Student: The target is the DUF3124 domain-containing protein from Flavobacteriaceae, and the binder is a nanobody.
Target sequence: MAKGQSYLSVYSEIYSITEHRTINLTVTVSLRNVSTLHNIYLFKANYYNTKGDLIRTYFDEPISLKPLETIEIVIDEKDDHGGSGANFVFDWALSNNDHEPFFEAVMISTSGQQGISFTTQGIKL
Starting nanobody, numbered sequentially along the chain: QVQLQESGGGLVQAGGSLRLSCTASGRSFRILAMGWFRQAPGKEREFVATVDFINDTPDYADSVKGRFTISRDNAKNTVYLQMNSLKPEDTAVYYCAALVVDLELNEIESDYWGQGTQVTVSS

A model of the two together, with the target as the first chain:
Amino acid sequence: MAKGQSYLSVYSEIYSITEHRTINLTVTVSLRNVSTLHNIYLFKANYYNTKGDLIRTYFDEPISLKPLETIEIVIDEKDDHGGSGANFVFDWALSNNDHEPFFEAVMISTSGQQGISFTTQGIKL
Amino acid sequence: QVQLQESGGGLVQAGGSLRLSCTASGRSFRILAMGWFRQAPGKEREFVATVDFINDTPDYADSVKGRFTISRDNAKNTVYLQMNSLKPEDTAVYYCAALVVDLELNEIESDYWGQGTQVTVSS
């Protein structure tokens, strides 16, 4: 059995046109068990703003993910408290030392005539 | 700290059955999962079975599916391994392991192992 932490960069907003203007983004954070065989366990997901201040801790209780299960955290477009340099830190565990979880964020804006979409991927700490 | 105590090992003839138990004890902890690993002489430790204490979901190694059943008693912090249709290749030291939350530190801990119990299956 093993434990670990992972980091994921997130944008609740992004600069557009000038350094004085931003576009708010909808953020979908996915937490993926990439094992085809074994469960994984998620204990904490801590969300930090651009200045490194903790905004919110997700999960009141530990979560078990079955093989290939995904859970998602959504940060609404109107929620810009994270800023353009927001952060997630995840605490997780494995029972079988199989595949470590994969974390991804998708940021989207559909305002106006042009859409913006991009992704970031987590790294293990 | 958390301590794991195994029991129920022994000598049995091929085709026989044994039931292993493992109890977690200590202060200020919550079990996320418990399970069994085994180590035969000259081999590396291998996964046998786990059960999570969140959704009561069992998981088995292919070599024991259909013969072994893992179960738990959450009130007693105890896991059981019912081993049926035992084979000589099941001979090993069986180790209990636990994944816990330390409630005082609010952290996951994963390095809890029992001392092991010998299972010997004779032909």

Tutor: All structures and binding effects here are computed from models, not measured, so read each one as a prediction.

Student: The first variant makes two changes in CDR3: proline in place of Ala98 and aspartate in place of Ser110. How does it fare?

Tutor: Its predicted affinity is much lower, so the starting design remains the working design. There, the binder's Ser110 rests against Met1 and Ala2 of the target, while Ala98 only grazes Met1. With both changes, the model finds no reliable placement for the nanobody. A charged aspartate probably suits those nonpolar neighbors poorly, but the proline may also be to blame.

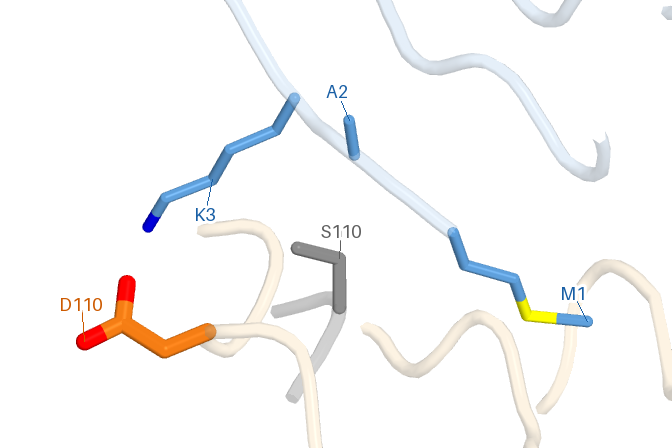
Close-up of aspartate in place of Ser110, laid onto the earlier design's pose, with the old side chain gray, the new one orange and target residues Met1, Ala2 and Lys3 blue. In every panel, a dashed line is a polar contact in that particular model; some don't hold up in repeat predictions, and the text doesn't count them.

Student: What about tyrosine in place of Thr50, in CDR2, together with proline in place of Leu99, in CDR3?

Tutor: This pair is strongly disfavored by the calculation, and the working design stays as it is. Thr50 of the binder touches the target's Ser95, and Leu99 lies against Tyr41 and Ala93. Neither contact survives in a trustworthy pose. Proline has less nonpolar surface than leucine to offer Tyr41 and Ala93, which may contribute, but the bulky tyrosine could matter just as much.

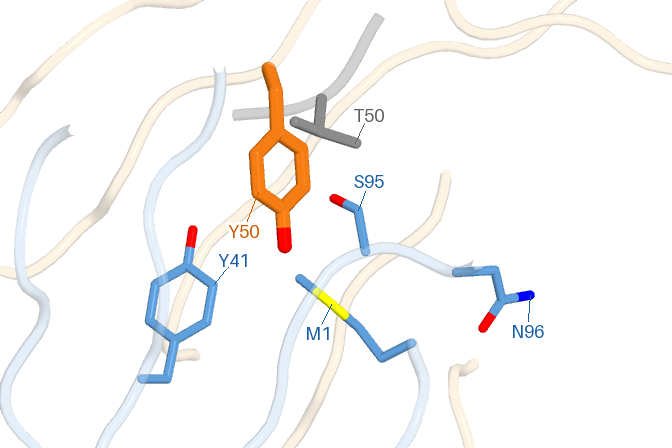
Close-up of tyrosine in place of Thr50, with target residues Met1, Tyr41, Ser95 and Asn96.

Student: Next is a single change in CDR3: threonine in place of Ala97.

Tutor: It comes out level with the working design, which is kept. Ala97 sits against the target's Met1, and threonine does the same. Around it, the binder's Ala33 and Thr50 gain contact with Met1, while Ile108 loses Ala93 and Ser110 trades Met1 for Lys3. Threonine is still small, which may be why the site tolerates it.

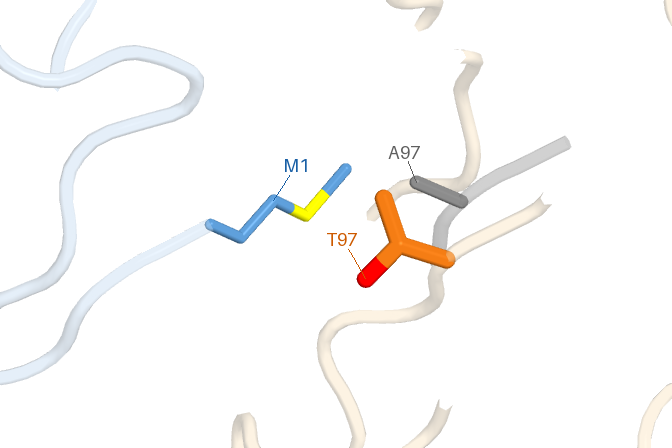
Close-up of threonine in place of Ala97, with target residue Met1.

Student: Now two CDR2 changes: glutamate in place of Asp52 and asparagine in place of Asp59. Both look conservative.

Tutor: Even so, the variant falls far behind in the prediction, and neither change is carried forward. In the working design, Asp52 hydrogen-bonds to the target's Ser64 and lies against Tyr41, while Asp59 hydrogen-bonds to His38. The altered pair leaves no dependable pose. Glutamate keeps the charge but is longer, and asparagine keeps the size but loses the charge; either could be the problem.

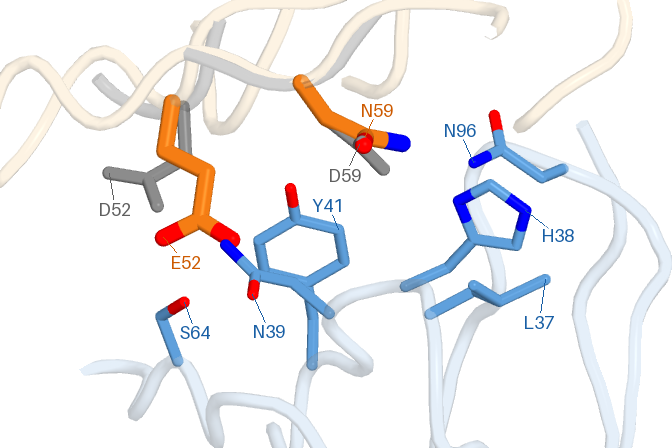
Close-up of glutamate in place of Asp52 and asparagine in place of Asp59, laid onto the earlier design's pose, with target residues Leu37, His38, Asn39, Tyr41, Ser64 and Asn96.

Student: The next variant puts proline in place of Thr50 in CDR2 and glutamate in place of Asp111 in CDR3.

Tutor: It is predicted to diminish binding, though less drastically than the pairs that lose their pose. The working design is unchanged. Proline still touches the target's Ser95, as Thr50 does, and position 111 has no lasting target contact either way. The binder's Phe37 even gains contact with Met1. The contacts therefore don't explain the drop.

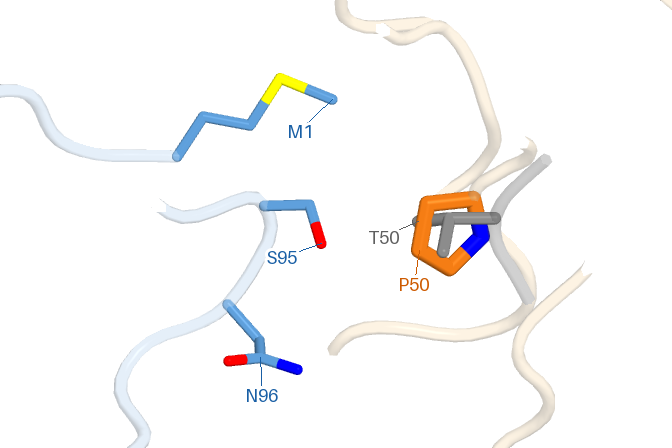
Close-up of proline in place of Thr50, with target residues Met1, Ser95 and Asn96.

Student: Then lysine in place of Arg30, in CDR1, along with lysine in place of Ser110, in CDR3.

Tutor: Predicted affinity is much lower, and the working design holds. Arg30 forms a salt bridge with the target's Glu61, and Ser110 nestles against Met1 and Ala2. Once both are lysine, the modelled complex has no credible arrangement. Lysine at 30 keeps the positive charge, so the likelier culprit is the long, charged side chain at 110, although this pair can't prove it.

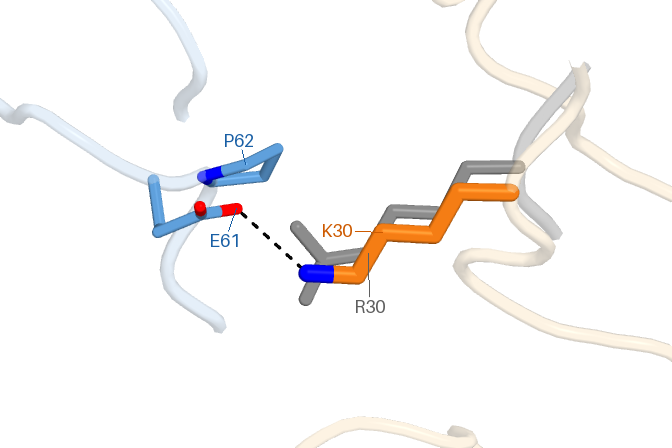
Close-up of lysine in place of Arg30, with target residues Glu61 and Pro62.

Student: How about arginine in place of Asp59, in CDR2, with tryptophan in place of Leu99, in CDR3?

Tutor: The calculation disfavors it heavily, so nothing is carried forward. Asp59 hydrogen-bonds to the target's His38, and Leu99 meets Tyr41 and Ala93; after the changes, the binding pose can't be trusted. Arginine reverses the charge at 59 and tryptophan is much bulkier than leucine, so either might disrupt the fit.

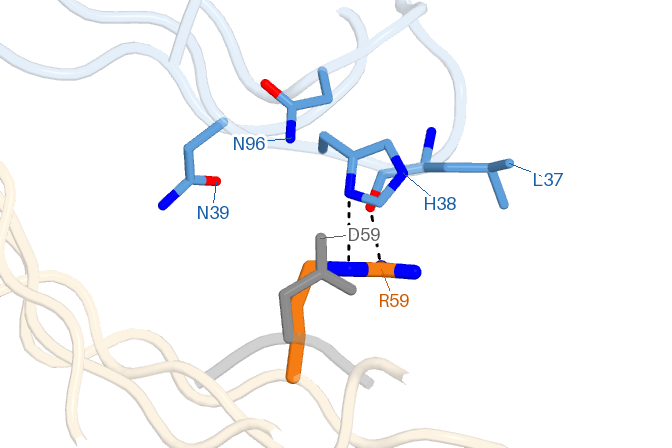
Close-up of arginine in place of Asp59, with target residues Leu37, His38, Asn39 and Asn96.

Student: Here is position 110 by itself: arginine in place of Ser110.

Tutor: It comes out far behind in the prediction, and serine stays in the working design. This time no second change clouds the picture. Serine's contacts with the target's Met1 and Ala2 give way to an unreliable pose. The inference is that this nonpolar spot has little use for a large, charged side chain, which also fits the earlier results with aspartate and lysine.

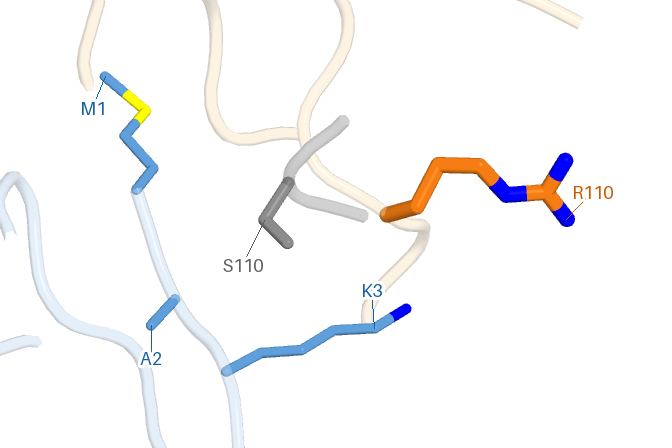
Close-up of arginine in place of Ser110, with target residues Met1, Ala2 and Lys3.

Student: What happens with alanine in place of Leu32, in CDR1, and tyrosine in place of Ala98, in CDR3?

Tutor: Together they are predicted to diminish binding severely, and the working design is retained. Leu32 covers the target's Pro62, whereas Ala98 has only marginal contact with Met1. The variant gives no firm pose. Alanine offers Pro62 much less nonpolar surface, a plausible cause, but the large tyrosine can't be ruled out.

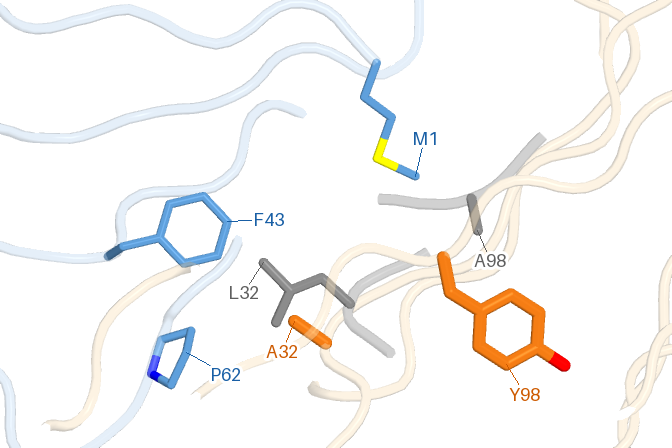
Close-up of alanine in place of Leu32 and tyrosine in place of Ala98, with target residues Met1, Phe43 and Pro62.

Student: Now serine in place of Arg30, in CDR1, and leucine in place of Asn55, in CDR2.

Tutor: Predicted affinity is higher, so both changes enter the working design. Serine gives up the salt bridge to the target's Glu61. Leu55, however, lies against Ser64 and Lys66, where Asn55 only brushed Ser64. Elsewhere, the binder's Leu32 reaches Tyr41, Asp52 adds a hydrogen bond to Tyr41 and Thr57 adds one to Asn39, while Phe47 loses His38. Leucine's larger nonpolar surface may help, but the two changes are never tested separately.

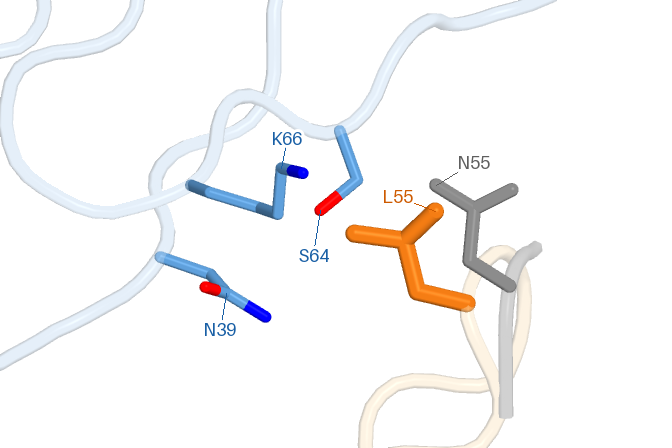
Close-up of leucine in place of Asn55, with target residues Asn39, Ser64 and Lys66.

Student: From that new working design, try leucine in place of Ile54, in CDR2. The two side chains are isomers.

Tutor: The swap is strongly disfavored by the calculation, and Ile54 stays. Isoleucine touches the target's Pro62, Ile63 and Ser64; leucine keeps the first and last but loses Ile63. The binder's Thr57 also loses its hydrogen bond to Asn39, and Ser110 its contact with Met1. Size and polarity are nearly identical, so the difference in branching is the probable cause.

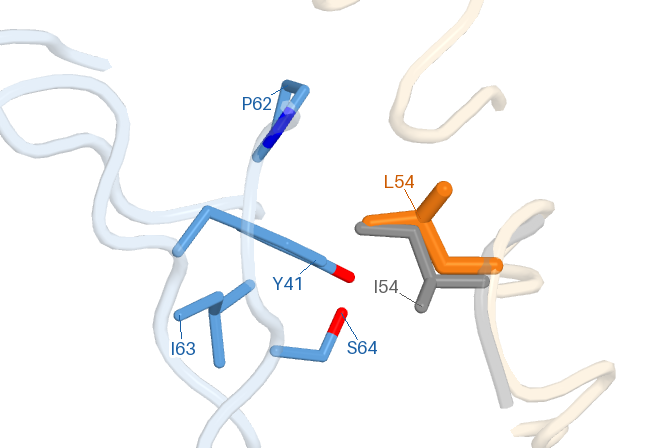
Close-up of leucine in place of Ile54, with target residues Tyr41, Pro62, Ile63 and Ser64.

Student: Glutamate in place of Asp52 returns, this time without a change at 59.

Tutor: Predicted affinity is again much lower, and aspartate remains. In the current working design, Asp52 hydrogen-bonds to the target's Asn39, Tyr41 and Ser64, and glutamate leaves no confident placement that preserves them. Since the charge is the same, the extra length is the likely fault. The change is damaging alone, so it could account for the earlier pair's failure, though Asp59 is not thereby cleared.

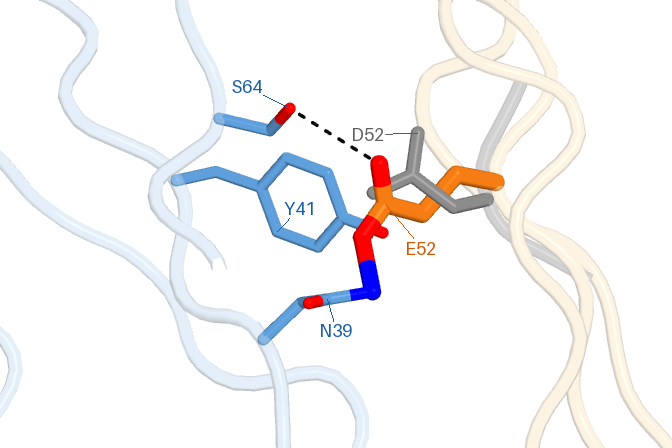
Close-up of glutamate in place of Asp52, with target residues Asn39, Tyr41 and Ser64.

Student: The next variant has glycine in place of Ala33, in CDR1, and methionine in place of Leu55, in CDR2.

Tutor: The prediction sees essentially no difference, so the working design stands. Ala33 sits against the target's Tyr41; glycine makes only slight contact with Tyr41 and Met1. Met55 keeps leucine's contacts with Ser64 and Lys66. The backbone of the binder's Leu32 gains a hydrogen bond to Tyr41 and Thr50 regains Ser95, but Asp52 loses its hydrogen bond to Tyr41 and Thr57 its bond to Asn39. Those gains and losses may roughly cancel.

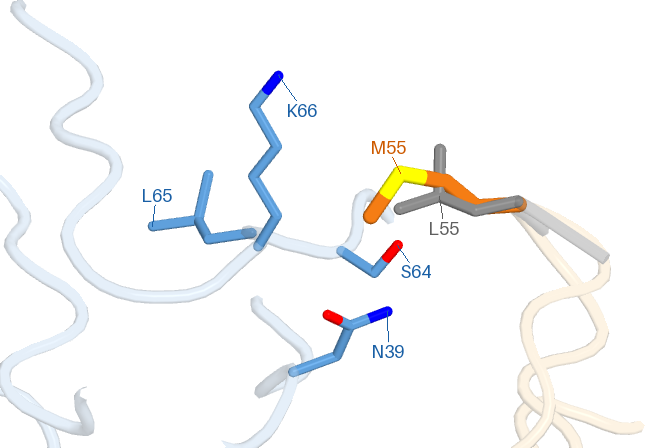
Close-up of methionine in place of Leu55, with target residues Asn39, Ser64, Leu65 and Lys66.

Student: In CDR3, what do tryptophan in place of Asn106 and leucine in place of Glu107 do?

Tutor: They put the variant far behind in the prediction, and neither is kept. Yet the local contacts look healthy: Trp106 still touches the target's Phe43, adds contact with Lys44 and keeps the backbone hydrogen bond to Lys44. Position 107 stays at the fringe of Phe43. The one listed loss is Ile108's contact with Trp92, which hardly seems enough to explain so large a drop.

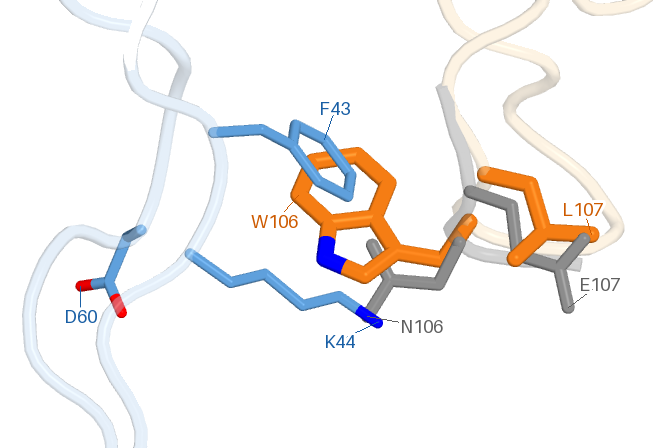
Close-up of tryptophan in place of Asn106 and leucine in place of Glu107, with target residues Phe43, Lys44 and Asp60.

Student: And glycine in place of Ala33 alone, keeping Leu55?

Tutor: This variant is predicted to boost binding, and it becomes the working design. Glycine again has only slight contact with the target's Met1 and Tyr41, but Leu32's backbone hydrogen-bonds to Tyr41 and Thr50 touches Ser95. Asp52 loses its bond to Tyr41, and Ser110 its contact with Met1. Unlike in the pair with methionine, Thr57 keeps its bond to Asn39. Removing a small side chain may let the neighboring residues settle closer. Methionine at 55 appears to cancel the benefit.

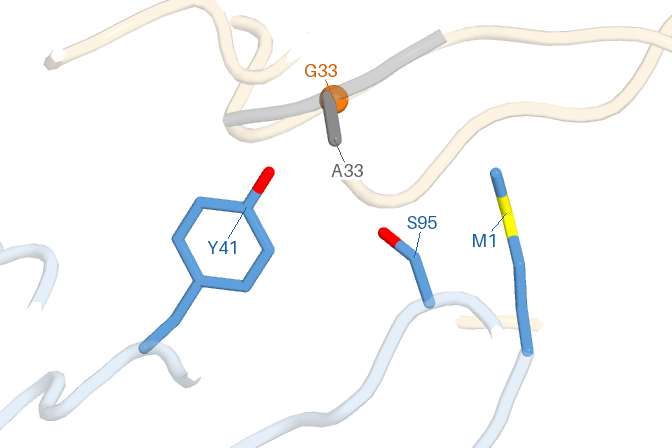
Close-up of glycine in place of Ala33, with target residues Met1, Tyr41 and Ser95.

Student: So which design is best overall?

Tutor: This last one, with Ser30, Gly33 and Leu55. Its predicted affinity is far higher than the starting design's.
Best design: QVQLQESGGGLVQAGGSLRLSCTASGRSFSILGMGWFRQAPGKEREFVATVDFILDTPDYADSVKGRFTISRDNAKNTVYLQMNSLKPEDTAVYYCAALVVDLELNEIESDYWGQGTQVTVSS

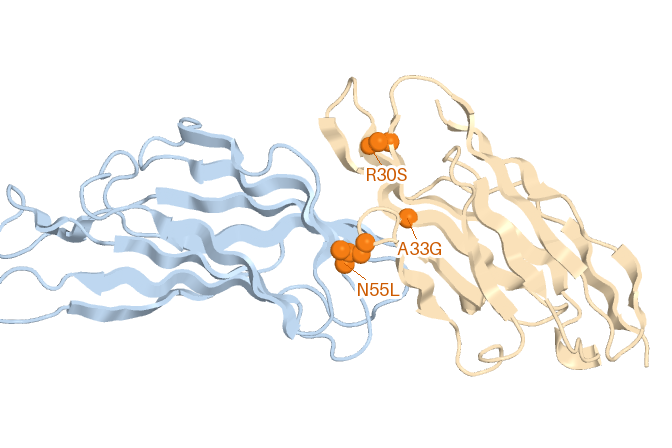
The whole final complex, with the target pale blue, the binder pale orange and the side chains that differ from the start shown as orange spheres.

Student: What does this target want from a binder?

Tutor: The predictions favor nonpolar side chains over much of the surface. In CDR2, isoleucine at 54 fits Pro62, Ile63 and Ser64 better than leucine does, and leucine at 55 seems preferable to methionine. Leu32 and Leu99 cover Pro62, Tyr41 and Ala93; their replacements fail, but only alongside other changes. In CDR3, Ile108 spans Lys3, Phe43 and Trp92 and is never varied.

Polar contacts need precision. Asp52 should stay aspartate, since glutamate fails even alone. Asp59, bonded to His38 and Asn96, looks worth keeping, though it is never tested by itself.

Small residues matter too. Glycine is favored at 33, alanine or threonine serves at 97, and serine suits 110, where a large charged side chain is best avoided. Thr50 is safest unchanged, and so are Asn106 and Glu107, although the evidence there comes from paired changes. Finally, the salt bridge from Arg30 to Glu61 appears dispensable, at least when leucine occupies 55.